User: My target is a putative 4-hydroxy-4-methyl-2-oxoglutarate aldolase from Comamonadaceae.

Target sequence: MLTIGPAFERPSIDLIEAYRHLPVATISDVLGPGHVMNASVRALRPGMRLLGAAYTLKLPPADNLGMHVAVREANAGDVIVAEQSGGALGAPVGEIMAMAAMHKGLAGIVLNGAVRDAEKLRAEPWPVFAACIYAQQCRKDGPAWLQTTIDCAGVTVHPGDLIVGDDDGVVVVPFASIASVAQEVVKKMEKESLRIASIAQGFISPAWLDAAIERAGLVLSVNQ

Starting design, an 87-residue minibinder: SRLAQVLELERQVAALHERLMAEFVRWLEEVRRAGGELHDPEVQRELERFRRRIQRIAYMQEALFYLRMAAKREEERHRRLGLPPPN

Structure prediction before any mutation:
């Protein structure tokens, strides 16, 4: 059985582009807790960058029929966001699936689950984020759930949410917050630039540090 | 065009940001040379002035971002209707 949810709205290209250079860590700071996928989900190769609207997918442990359908149904620029529910007993994504997604123009794949053909996938600049590597192939019988709200790697993901990934992991920006979060991230990075400049000039400790030590109470432990 | 005007203002704000950061670095060098500390009240007052100036630039950038989005939507509407680009 394949379940496909209703049509969904995607963020505009200009909104997506606003995130081109925003760090996942800073986006996470602005959003607060609950928007970063579990730390096990990582770029297959350092420097991969994931950016696009979420096309959601839920898969069983060893069946990838739904991944084939998602690659066909997603729009160019989308990121397929997949949860392999019940564990990774096969790899839904290997070289051929990644090539198909890349040539469809998808922005990348993030999978809480297994990939295979790791050497080939790592050799390409096209971004793949995964929880593990496993050689076992999948069946193609279903079931699958496409274009529905899913939980993926500990985060609730709605179709059309913005997906941003870098070496620090993957963050999910709720569709309604995309513009405001982008601007708050830029503001936070501007404040950080002042602190970075201060450090570069030799001002290592923040100005608030002495007061914070006083509030915490300092006890010097000295051994002879 | 409106879009071109917004893009030019964005360039001007970027130039303001560059000048502000250069001024800030020069001022920090003066503080260090004079043996000053970040927690000094006089240094803190000047840091707050710089903080307000950088925040003002961030607000200008945010406003221009939304103006650029609106200008792009207007140009797209004119294209769909076969109108010349908006002024």

How does the design sit?

Model: Every structure and binding effect here comes from computation rather than experiment. The binder's first helix lies along the target's helix from Glu190 to Gln201, and binder residues Leu28, Val31, Arg32 and Leu38 gather around Phe203 in a target loop. The second helix runs from the target's Leu194 past Gln183 to Asp14.

User: What is the expected affinity change for histidine 39 to serine?

Model: None to speak of, so the starting design remains the parent, the best so far. The binder's loop residue His39 only grazes the target's Ala207 and Asp210, so there is probably little to lose. Serine's placement is uncertain.

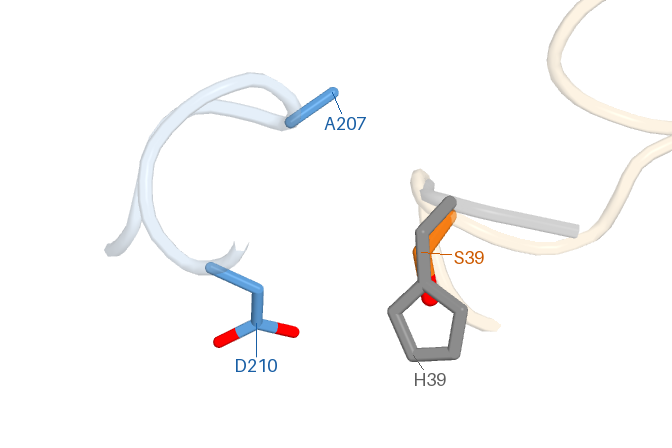
Histidine 39 (gray) to serine (orange), with target residues Ala207 and Asp210 in blue. Here and below, any dashes link polar atoms that lie close in one sampled model; the text follows the consensus of the predictions, so the two can differ.

User: Is tyrosine 66 to phenylalanine an improvement over the parent?

Model: No, it's predicted to be on par. Tyr66, on the binder's second helix, rests against the target's Gln183. Phenylalanine has no reliable placement, but the tie suggests the hydroxyl is dispensable.

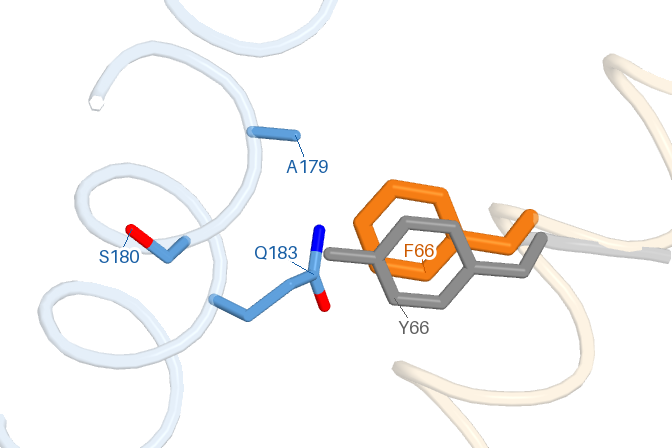
Tyrosine 66 to phenylalanine, overlaid on the parent's pose near target Gln183.

User: Evaluate the effect of arginine 32 to glycine.

Model: Predicted affinity decreases. Arg32, on the binder's first helix, hydrogen-bonds to the target's Gln201 backbone and leans on Phe203. The variant's pose is uncertain, but glycine has no side chain for either contact and may loosen the helix.

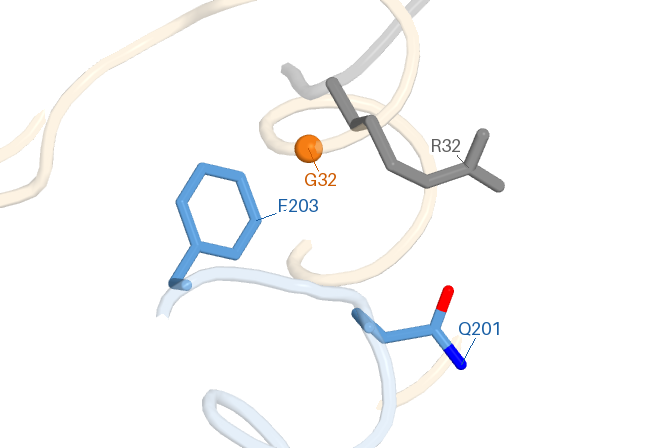
Arginine 32 to glycine, overlaid on the parent's pose near target Gln201 and Phe203.

User: Is arginine 32 to methionine worth pursuing?

Model: No, it's predicted to bind worse. Methionine is long and suits helices, but lacks arginine's charge and hydrogen-bond donors. Its contacts are unresolved, though length alone seems insufficient here.

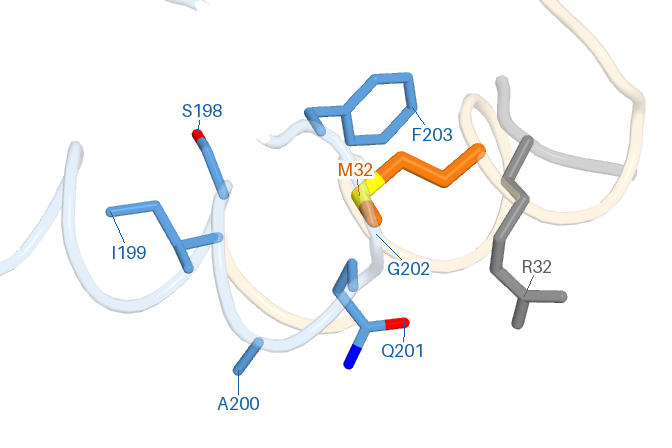
Arginine 32 to methionine, overlaid on the parent's pose beside target Ser198 through Phe203.

User: Any binding penalty or bonus from methionine 69 to arginine?

Model: Neither is predicted. The binder's Met69, on the second helix, touches the target's Asp14 and Leu15. Arginine keeps the Leu15 contact, forms a salt bridge with Asp14 and hydrogen-bonds to the target's Ser12. However, the binder's Lys72 loses its own bridge to Asp14, which may cancel the gain.

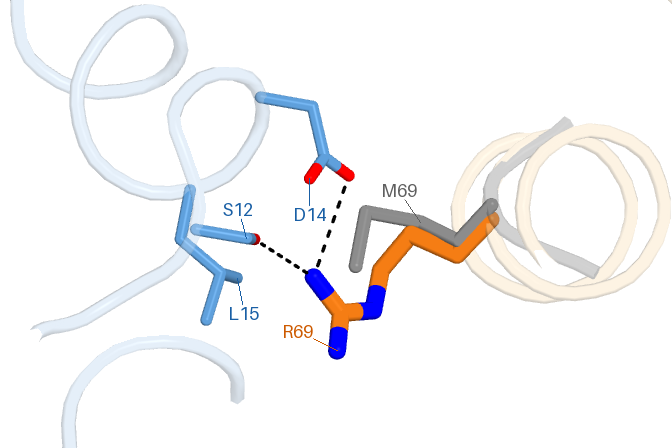
Methionine 69 to arginine, with target Ser12, Asp14 and Leu15.

User: Should I prioritize phenylalanine 24 to leucine?

Model: No, predicted binding falls. Phe24, on the binder's first helix, covers the target's Leu194 and Ala197. Leucine can't be placed with confidence, but it may be too small for this hydrophobic patch.

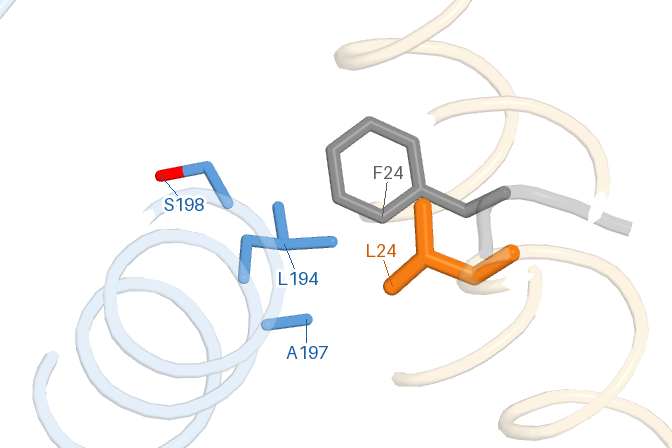
Phenylalanine 24 to leucine, with target Leu194, Ala197 and Ser198.

User: What affinity change is expected for tyrosine 59 to glutamine?

Model: Essentially none. Neither side chain at this second-helix position keeps a lasting contact with the target.

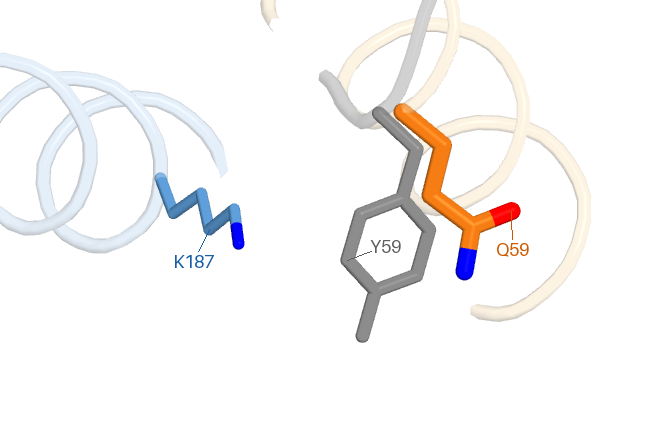
Tyrosine 59 to glutamine, with target Lys187.

User: Does leucine 38 to tyrosine improve on the parent?

Model: No, it's a predicted step backward. The binder's Leu38 reaches from a loop to the target's Phe203. Tyrosine's position is unclear, but its ring may be too bulky there.

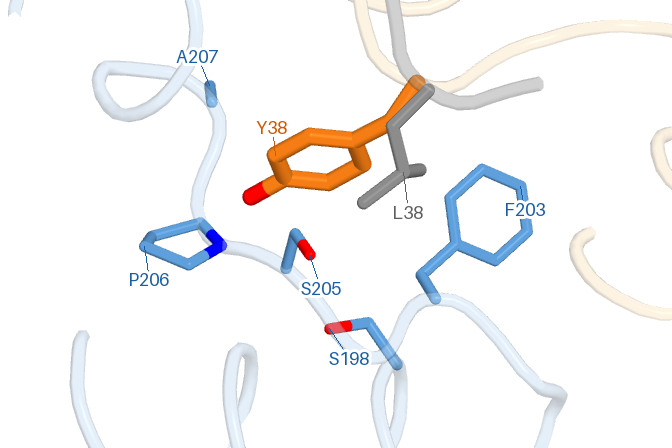
Leucine 38 to tyrosine, with target Phe203, Ser205 and Ala207.

User: Evaluate methionine 21 to tyrosine.

Model: Computed affinity decreases. Met21, on the binder's first helix, lies against the target's Ser193 and Leu194. A rigid ring may fit less well than a flexible chain, though there is no dependable pose to confirm that.

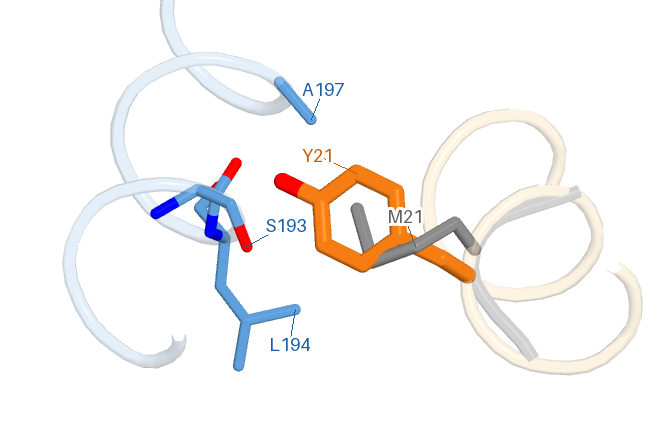
Methionine 21 to tyrosine, overlaid on the parent's pose near target Ser193, Leu194 and Ala197.

User: Is valine 31 to isoleucine worth pursuing?

Model: Not for binding, which is predicted to be unchanged. Val31, on the binder's first helix, touches the target's Phe203. Isoleucine's placement is uncertain, but its similar branched, nonpolar shape could do the same job.

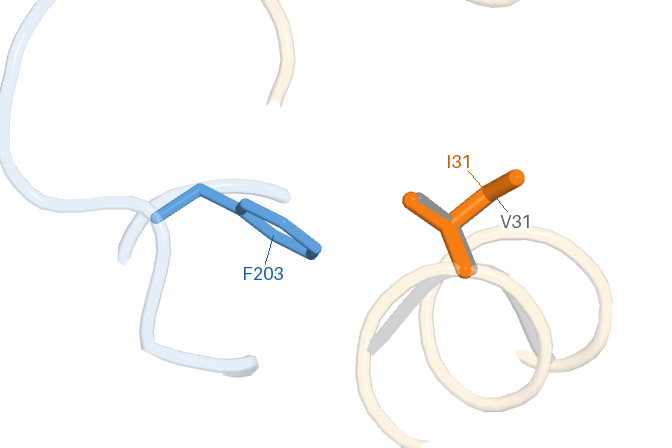
Valine 31 to isoleucine, with target Phe203.

User: Any penalty or bonus from valine 31 to lysine?

Model: A predicted penalty. Lysine's contacts are unresolved, but since isoleucine is tolerated, the target's Phe203 seems to prefer a nonpolar neighbor at this position.

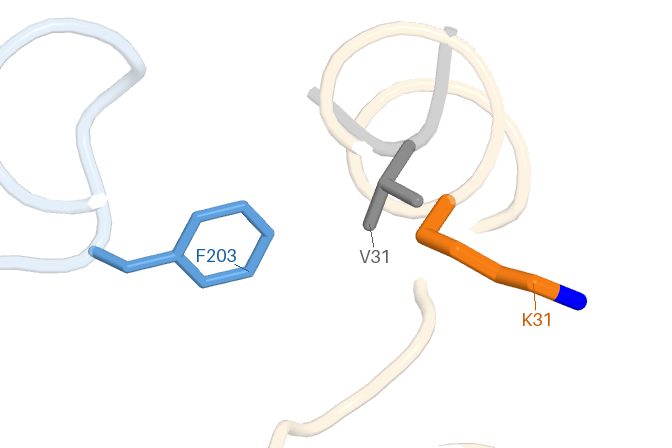
Valine 31 to lysine, with target Phe203.

User: Should I prioritize histidine 17 to arginine?

Model: Yes, predicted binding rises, and this variant becomes the parent. His17, on the binder's first helix, hydrogen-bonds to the target's Glu190. Arginine, longer and positively charged, forms a salt bridge there and a hydrogen bond to the target's Ser193. These apparently outweigh a lost contact between binder Met69 and target Leu15.

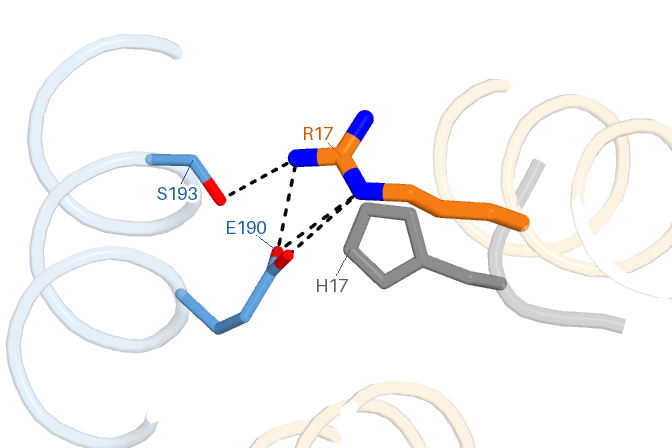
Histidine 17 to arginine, with target Glu190 and Ser193.

User: What is the expected affinity change for glutamate 62 to valine?

Model: A large predicted increase, and the replacement is carried forward. In the parent, the second helix's Glu62 touches and hydrogen-bonds to the target's Gln183. Valine settles against the target's Val186, which the binder's Ala58 now also meets. A compact nonpolar side chain probably suits this hydrophobic spot better than a charged one.

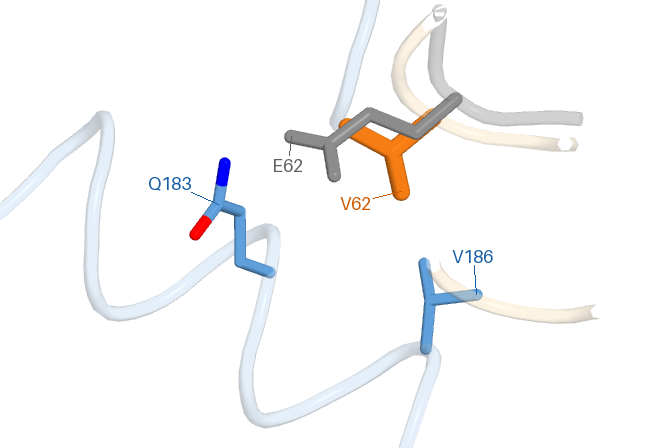
Glutamate 62 to valine, with target Gln183 and Val186.

User: Is arginine 51 to glutamate an improvement over that parent?

Model: Yes, a predicted improvement, making it the new parent. Arg51, on the binder's second helix, touches the target's Leu194. Glutamate keeps that contact and adds the target's Lys191. No salt bridge appears, but a negative charge plausibly suits that lysine better. Meanwhile, the binder's Arg32 loses its hydrogen bond to the target's Gln201 backbone.

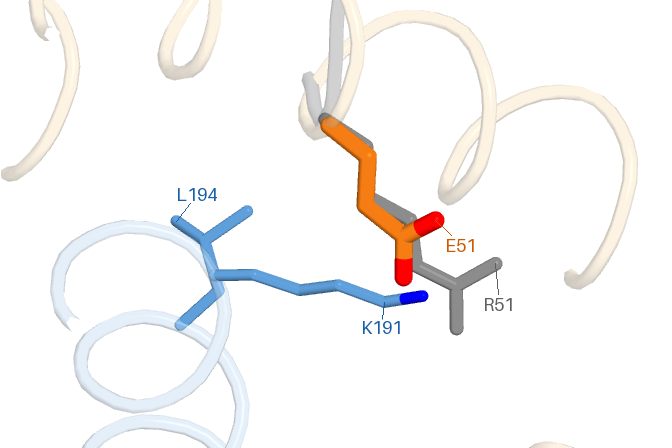
Arginine 51 to glutamate, with target Lys191 and Leu194.

User: Evaluate alanine 58 to asparagine.

Model: Predicted affinity drops sharply, so the parent stays. Ala58, on the binder's second helix, nestles among the target's Val186, Lys187 and Glu190. Asparagine loses Lys187. Elsewhere, target Glu190 loses its packing with binder Arg17 and its hydrogen bond with binder Gln61, and binder Val62 leaves target Gln183. The larger polar side chain may wedge the helices apart.

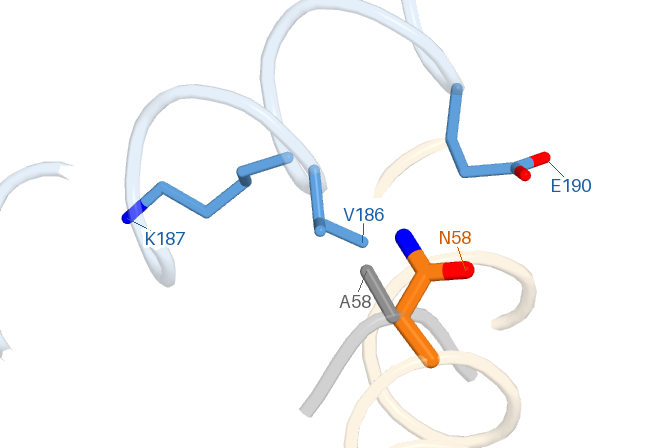
Alanine 58 to asparagine, with target Val186, Lys187 and Glu190.

User: Is leucine 38 to asparagine worth pursuing?

Model: Not for binding; the prediction is level, so leucine stays. Both touch the target's Phe203 and Ala207, and asparagine adds a hydrogen bond to its Ser205 backbone. Given tyrosine's result on an earlier parent, size may matter more here than polarity.

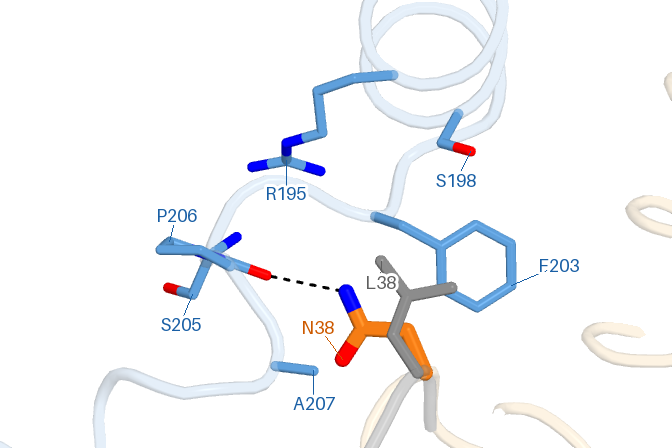
Leucine 38 to asparagine, with target Phe203, Ser205 and Ala207.

User: Any penalty or bonus from arginine 32 to lysine?

Model: Neither is expected, so arginine stays. Both lie against the target's Phe203, and lysine restores the hydrogen bond to its Gln201 backbone without evident benefit. Alongside glycine and methionine, this suggests a long, positive side chain matters more than that bond.

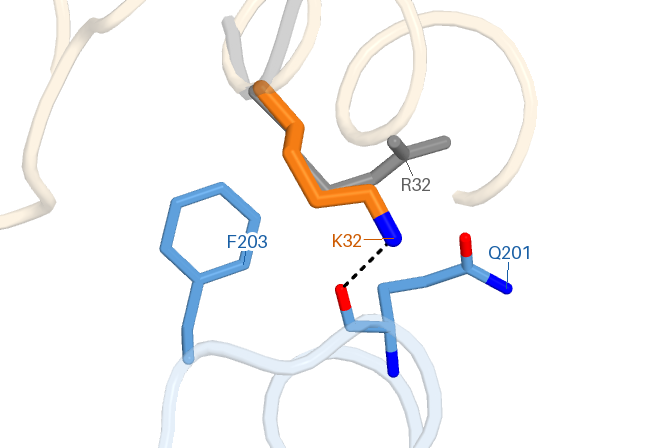
Arginine 32 to lysine, with target Gln201 and Phe203.

User: Which variant ranks highest overall?

Model: The one combining histidine 17 to arginine, glutamate 62 to valine and arginine 51 to glutamate. It is predicted to bind far better than the start, and its interface is modelled with confidence.

Its sequence: SRLAQVLELERQVAALRERLMAEFVRWLEEVRRAGGELHDPEVQRELERFERRIQRIAYMQVALFYLRMAAKREEERHRRLGLPPPN

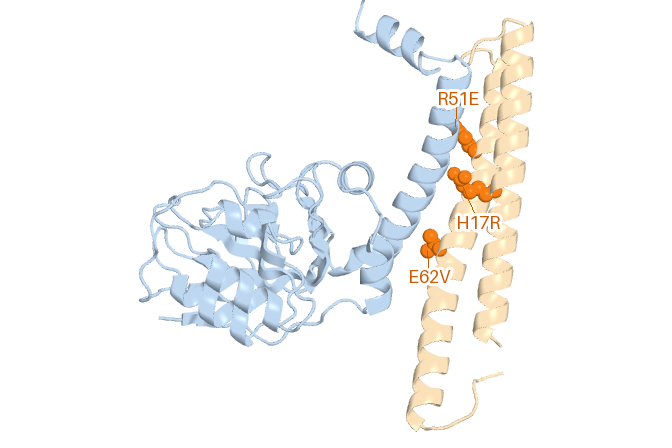
The final complex, with the target pale blue, the binder pale orange, and binder Arg17, Glu51 and Val62 as orange spheres.

User: What does this target want from a binder?

Model: The predictions favor a close nonpolar fit along the target's helix, with complementary charges beside it. Around the target's Val186, that means compact side chains: the binder's Val62 and Ala58. Over the target's Leu194, they favor flexible Met21 and aromatic Phe24. For charge, they favor binder Arg17 opposite target Glu190, and binder Glu51 near target Lys191.

Around the target's Phe203, they favor valine or isoleucine at binder position 31, arginine or lysine at 32, and a medium-sized residue at 38. Positions 39, 59, 66 and 69 each tolerate the one replacement tried.

Above all, the predictions argue against asparagine at 58 and glutamate at 62. They also disfavor tyrosine at 21 or 38, leucine at 24, lysine at 31, and glycine or methionine at 32.